Target, a YebC/PmpR family DNA-binding transcriptional regulator from Streptococcus pneumoniae: TRPPANVRAAFGKNGGNMGASGSVSYLFDNKGVIVFGGEDADAVFEQLLEADVDVDDVEAQEGTITVYTAPTDLHKAIVALRESGIEEFQVTELEMIPQSEVELSGEALETFEKLYSVLEDDEDVQKIYTNVDGF

Starting nanobody: QVQLVETGGGLVQAGGSLRLSCATSGFTYKYGRRGWYRQAPGKERELVASIMYSGYAKYADSVKGRFTISRDNAKNTISLEMNSLKPDDTAVYYCNIRKHSPPGIENWGQGTQVTVSS

Computed backbone of the complex, before any changes:
Amino acid sequence: TRPPANVRAAFGKNGGNMGASGSVSYLFDNKGVIVFGGEDADAVFEQLLEADVDVDDVEAQEGTITVYTAPTDLHKAIVALRESGIEEFQVTELEMIPQSEVELSGEALETFEKLYSVLEDDEDVQKIYTNVDGF
Amino acid sequence: QVQLVETGGGLVQAGGSLRLSCATSGFTYKYGRRGWYRQAPGKERELVASIMYSGYAKYADSVKGRFTISRDNAKNTISLEMNSLKPDDTAVYYCNIRKHSPPGIENWGQGTQVTVSS
């Protein structure tokens, strides 16, 4: 079977829902995601708003800032951030972001991790999206 | 800042054993995949073993049955027990932590040399 270029997996609370990305896409939002070094999420949020970027959220954790944008504004956000002096980005991608997350533990987590690992090794799987917290 | 420090490398005769340890500090992404990679001179870095939070582990075919990866989630340490070592296992070994999402966020140690003589 030929490998699909855009095969994606999405998972729910009971060890995941497997299928083509469209079958569970209603659980996710497509967003621009930008990750870079920084400390002050509020300042970054304000800079992007001033640049007329459609910014959904900016988070900071331990010296890393994550920006979520509308997918159409990813490039505009990157340009604005470069103009403010940011030269290195760890991530600049369109991603499927879960609308809400579920936490797994015990046997359910173990089962999910085995499945996640099998999917990571599958050469037909390009990206994995899940609503399991921490993944 | 996540910092990773490998210890336990050295020179060993073929058939011998070594135990590598990786101490991690800083924010370490609780569920992120931990791994050991190696790079021999003139070769690309390759995965040796990886382990998930629950203990689910994977191994390169070349080391299955000889190497065991483990993690201590309470101490944030990652270990690789290497038995029945072969000259082909000679490389610099690196530990790694990778965040699951978004992809592309990972941290590497500086590496520790393992040399297996015949």

The site spans a target helix carrying L109, E113, Y116, S117 and E120, strand residues such as V35 and V91, and the tail ending in G134 and F135. Numbering is sequential along each chain, with no antibody scheme. All structures and outcomes are computed, and none has been confirmed by experiment. The starting nanobody is the current lead until a variant surpasses it.

## Trial 1: Y53I

What does Y53I, in the binder's CDR2, do?

Result: Predicted affinity falls. Y53 lies against target L109, with a backbone hydrogen bond to E113. Isoleucine is hydrophobic but shorter, so it may fit L109 less well, although the variant's pose is too uncertain to tell.

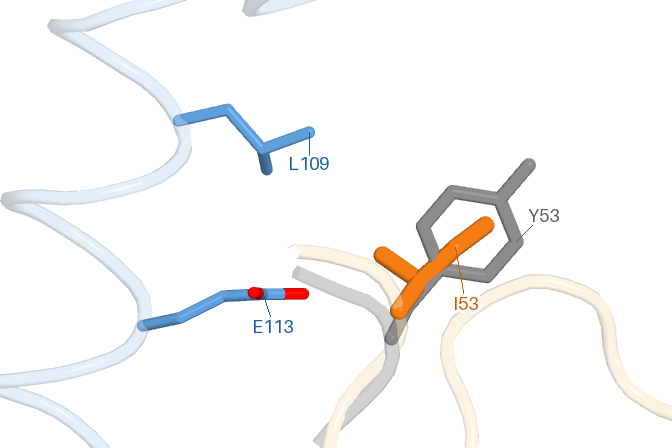
Y53I beside L109 and E113, with the old side chain gray, the new one orange and target residues blue. Dashes in these pictures mark polar contacts in a single prediction; a bond that most other predictions lack is treated as absent in the text.

## Trial 2: P102I

How does P102I, in CDR3, fare?

Result: It underperforms badly in silico. P102 rests on target V91, whereas I102 cannot be placed reliably. Proline restricts the backbone, so the loop may depend on its shape as well as its hydrophobicity.

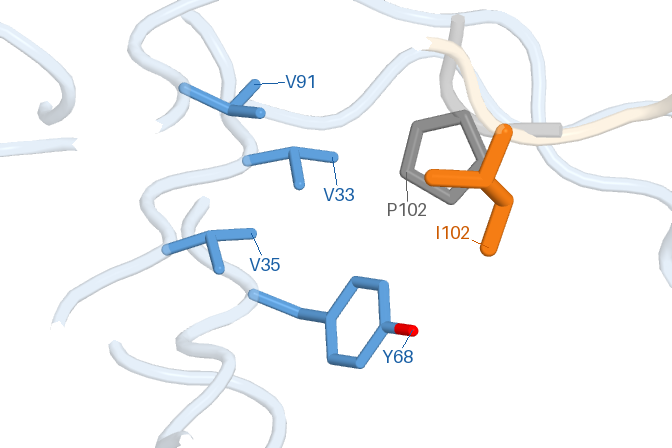
P102I with target V33, V35, Y68 and V91.

## Trial 3: Y31T/H100L

What follows from Y31T/H100L, spanning CDR1 and CDR3?

Result: The pair is computed to be unfavorable. Y31 covers target L109, G134 and F135, while H100 meets Y116 and F135. Two rings around F135 disappear together and the pose becomes uncertain, leaving their separate effects unresolved.

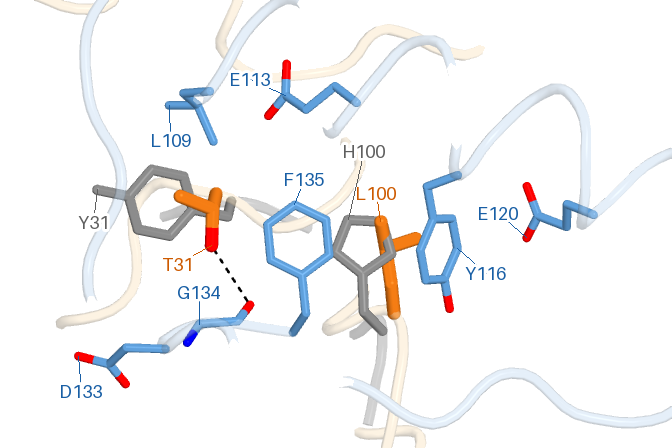
Y31T/H100L near target L109, Y116, G134 and F135.

## Trial 4: S101F

Does S101F, in CDR3, help or hurt?

Result: The predicted effect is negative. S101 only grazes target F135. Phenylalanine could in principle extend that contact, but no dependable pose emerges. The loop may lack room for a ring here.

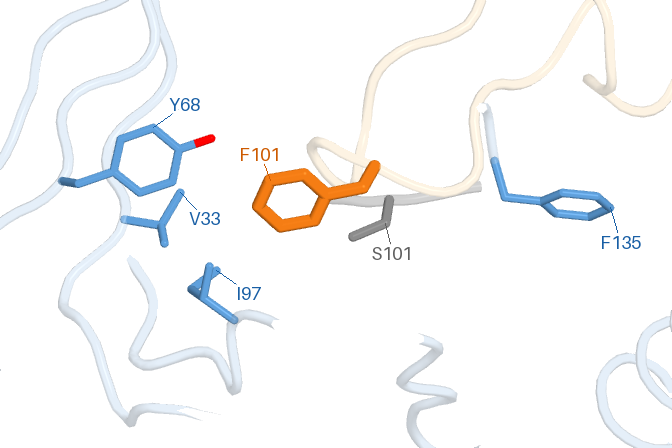
S101F with target V33, Y68, I97 and F135.

## Trial 5: R98D

What comes of the CDR3 charge reversal R98D?

Result: Predicted affinity falls sharply. R98 forms a salt bridge with target E120. Aspartate cannot do so and may repel the glutamate, though the variant's placement is unresolved.

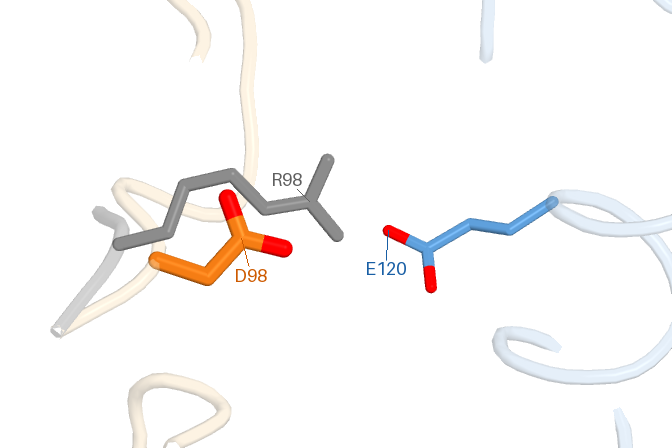
R98D near target E120, with the variant laid onto the earlier design's pose.

## Trial 6: H100G

How does H100G, in CDR3, compare with the current lead?

Result: It is inferior by the score. Glycine has no side chain to replace the histidine against target Y116 and F135, and it may loosen the loop. No reliable pose is available to separate these explanations.

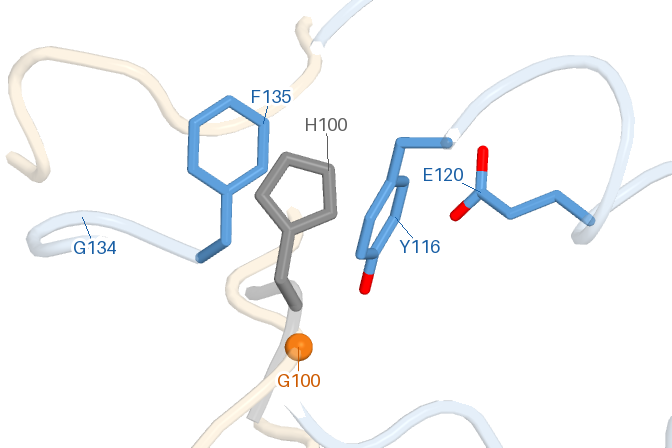
H100G with target Y116, E120, G134 and F135.

## Trial 7: Y31T

What does Y31T do alone?

Result: It underperforms in silico, so this mutation is costly even without H100L. The pose is uncertain, but threonine is probably too small to span target L109, G134 and F135 as tyrosine does.

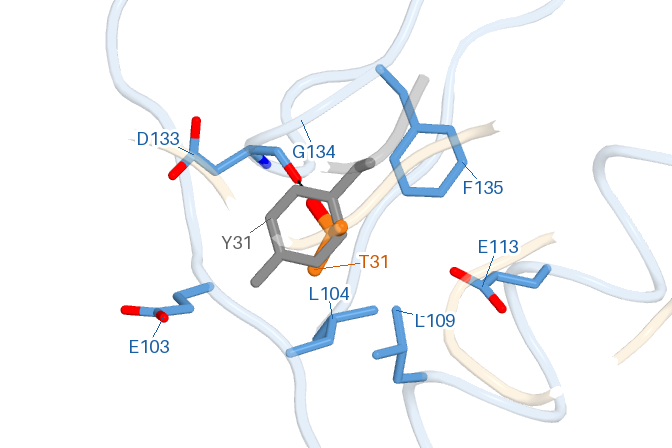
Y31T near target L109, G134 and F135.

## Trial 8: Y53N/Y56T

How does the CDR2 pair Y53N/Y56T fare?

Result: The predicted effect is strongly negative. Both tyrosines lie along the target helix, Y53 at L109 and Y56 at K114 and S117. Smaller polar residues plausibly cover less of it, but neither is placed with confidence.

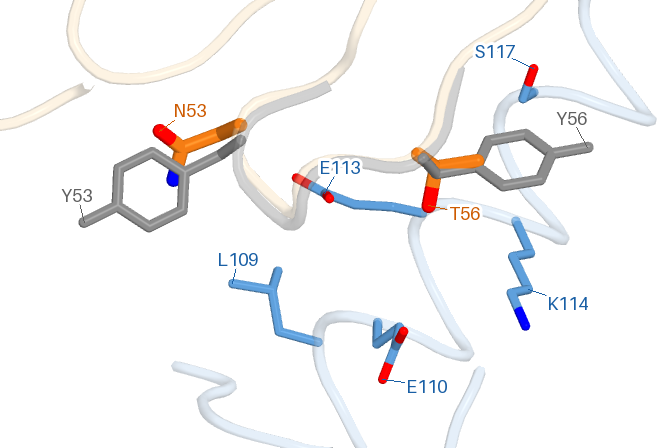
Y53N/Y56T near target L109, E113, K114 and S117, with the variant laid onto the earlier design's pose.

## Trial 9: R98Q

What about a neutral residue, as in R98Q?

Result: This too is far inferior by the score, with no trustworthy pose. Glutamine carries no charge to repel target E120, so loss of the arginine and its salt bridge is the likelier explanation common to both substitutions.

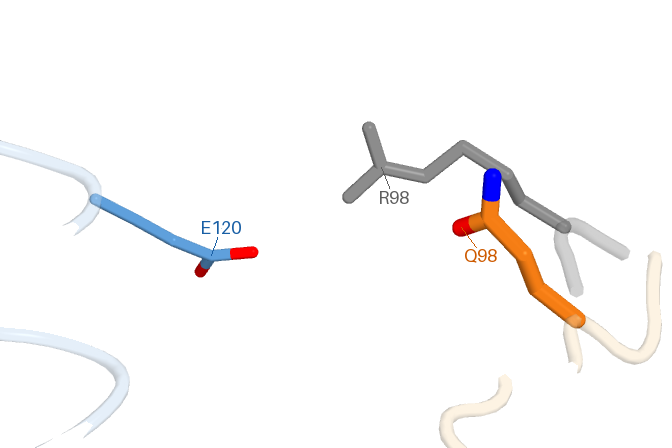
R98Q beside target E120.

## Trial 10: Y53N

What does Y53N do by itself?

Result: Predicted affinity falls steeply, so the setback in trial 8 does not require Y56T. The pose is again unclear. Tyrosine leads isoleucine, which leads asparagine, suggesting that target L109 favors a broad hydrophobic partner.

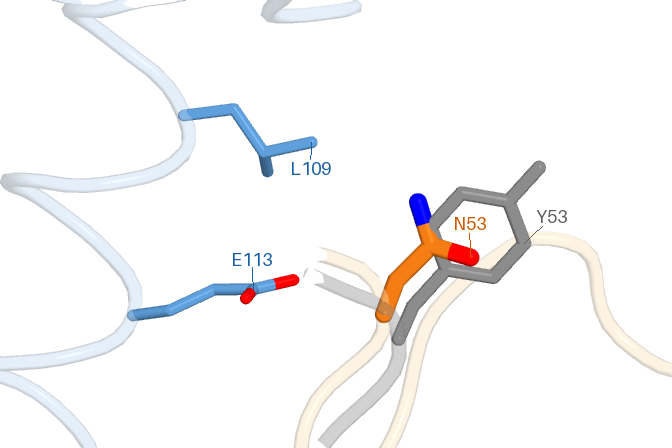
Y53N beside target L109 and E113.

## Trial 11: Y31P/I105Y

What is the effect of Y31P/I105Y, in CDR1 and CDR3?

Result: The combination is computed to be unfavorable. Proline removes the aromatic ring beside target L109 and F135, while tyrosine adds bulk where I105 meets V35 and V91. Either could be responsible, and the model settles on no clear pose.

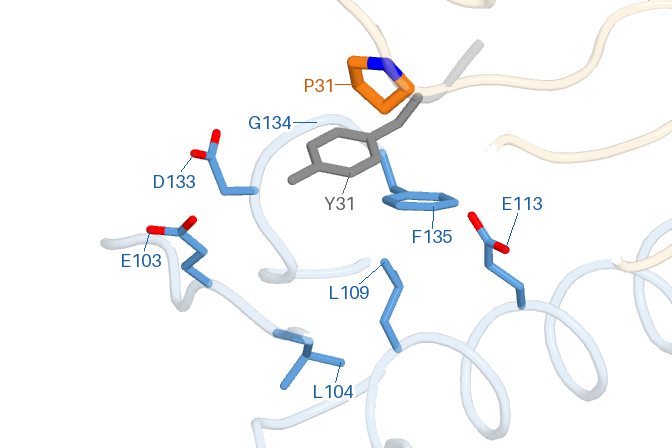
Y31P, from Y31P/I105Y, near target L109, G134 and F135, with the variant laid onto the earlier design's pose.

## Trial 12: H100T

How does H100T perform?

Result: It is inferior by the score and has no convincing placement. Threonine is polar but branches close to the backbone, and may not reach target Y116 and F135 as histidine does.

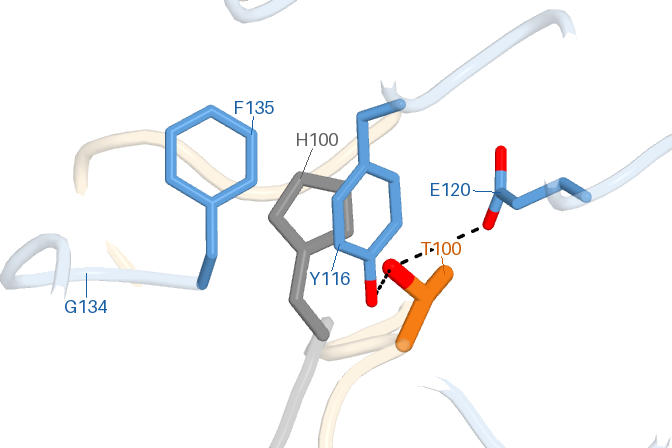
H100T with target Y116, E120, G134 and F135.

## Trial 13: H100N/G104Y

What happens with the CDR3 pair H100N/G104Y?

Result: It outperforms in silico and becomes the current lead. N100 keeps the packing against target Y116 and F135 and adds hydrogen bonds: from its backbone to Y116, and from both backbone and side chain to the F135 backbone. G104 only brushes Q90, and Y104 just brushes Q90, V91 and K127.

Elsewhere, binder K58 gains a salt bridge to E120, P102 meets Y129 and P103 meets V91, while R33 loses its hydrogen bond to S117. Asparagine's amide may suit the exposed tail backbone, but neither mutation is tested alone, so the credit belongs to the pair.

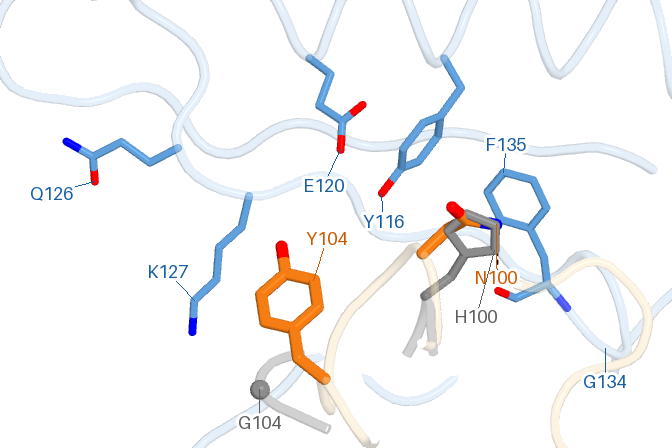
H100N/G104Y near target Y116, K127 and F135.

## Trial 14: E106Q

What does adding E106Q, in CDR3, do?

Result: Predicted affinity rises, and the mutation joins the current lead. E106 hardly reaches target Q90, whereas Q106 hydrogen-bonds to it through the backbone. Binder S101 also gains contact with Y116, while P103 leaves V91. Since the new bond uses the backbone, the benefit may come from shedding a negative charge near an acidic target.

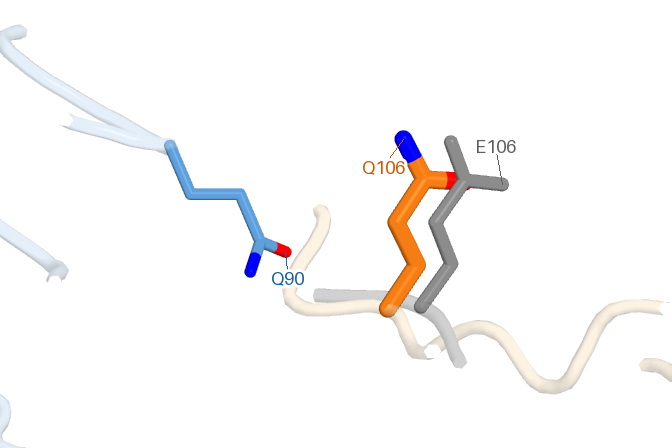
E106Q beside target Q90.

## Trial 15: Q106I

How does Q106I fare at the same position?

Result: The predicted effect is positive, making this the current lead. In place of the hydrogen bond to target Q90, I106 packs against V35 and Q90 and makes a backbone hydrogen bond to T64. An uncharged, hydrophobic side chain plausibly suits this strand surface.

The pose also shifts. Binder T28 gains hydrogen bonds to E62, and Y29 gains one to the D133 backbone. Backbone bonds from binder Q1 to E62, and from K30 and Y31 to G134, are lost. The gain may therefore reflect more than local packing.

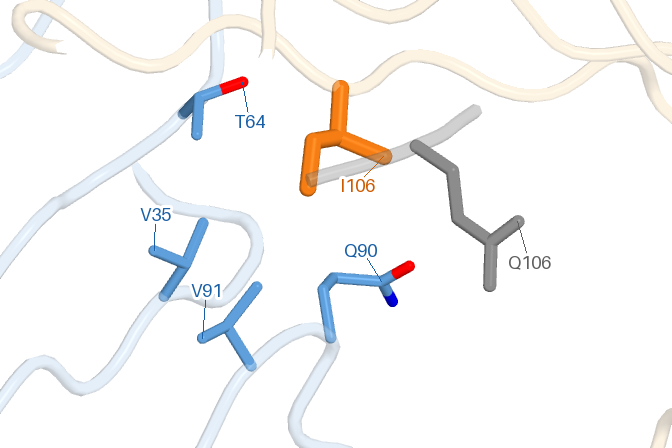
Q106I with target V35, T64, Q90 and V91.

## Trial 16: Y31H/Y56T

What does Y31H/Y56T, in CDR1 and CDR2, do to the current lead?

Result: It is computed to be strongly unfavorable and is not kept. H31 preserves the contact with target L109. Y56 lies across E113, K114 and S117, but T56 only skims S117. The bonds from binder T28 to E62 and Y29 to D133 also vanish. Reduced helix coverage is a plausible cause, though neither mutation is isolated.

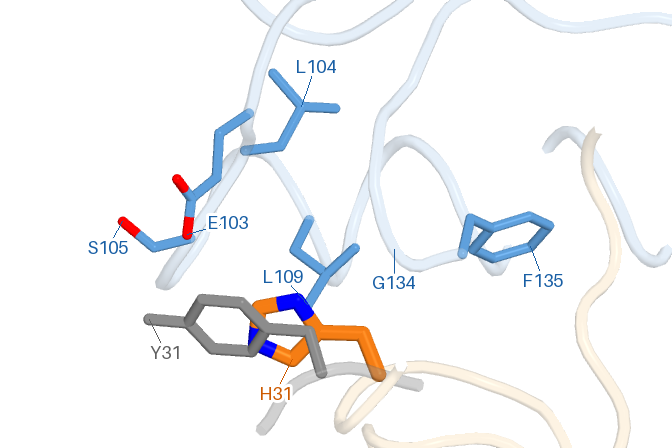
Y31H, from Y31H/Y56T, near target L109, G134 and F135.

## The best design

The design from trial 15 carries H100N/G104Y/E106I. It is far superior to the start by the score, and its interface is predicted with confidence.

Final sequence: QVQLVETGGGLVQAGGSLRLSCATSGFTYKYGRRGWYRQAPGKERELVASIMYSGYAKYADSVKGRFTISRDNAKNTISLEMNSLKPDDTAVYYCNIRKNSPPYIINWGQGTQVTVSS

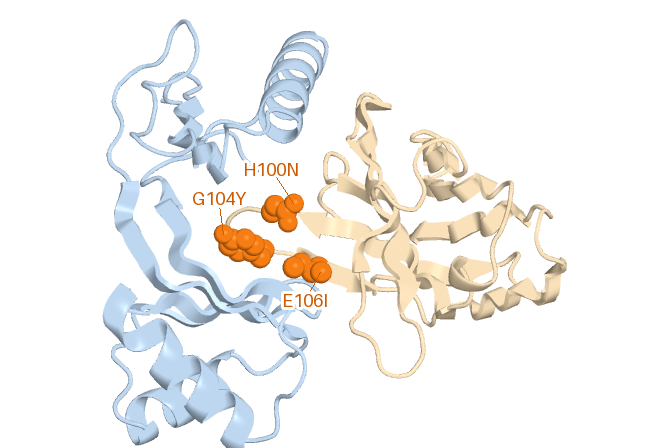
The whole final complex, with the target pale blue, the binder pale orange and side chains that differ from the start as orange spheres.

## What this target wants

Along the target helix, the predictions favor binder tyrosines: Y31 and Y53 against L109, and, less conclusively, Y56 across E113, K114 and S117. Target E120 pairs with positive side chains, R33 and K58 in the final model. R98 matters in the starting design, although its salt bridge is absent from the final pose.

At the target's tail, the predictions favor small polar residues, with binder N100 and S101 hydrogen-bonding to G134 and S101 also to D133. On the strands they favor hydrophobic packing: in the final model, P102 meets Y68 and I97, Y104 meets V33, V35 and T66, and I106 meets V35 and Q90. The support for N100 and Y104 is joint.

The predictions argue against shrinking the tyrosines, replacing R98 or P102, placing phenylalanine at 101, using glycine or threonine at 100, and leaving a negative charge at 106.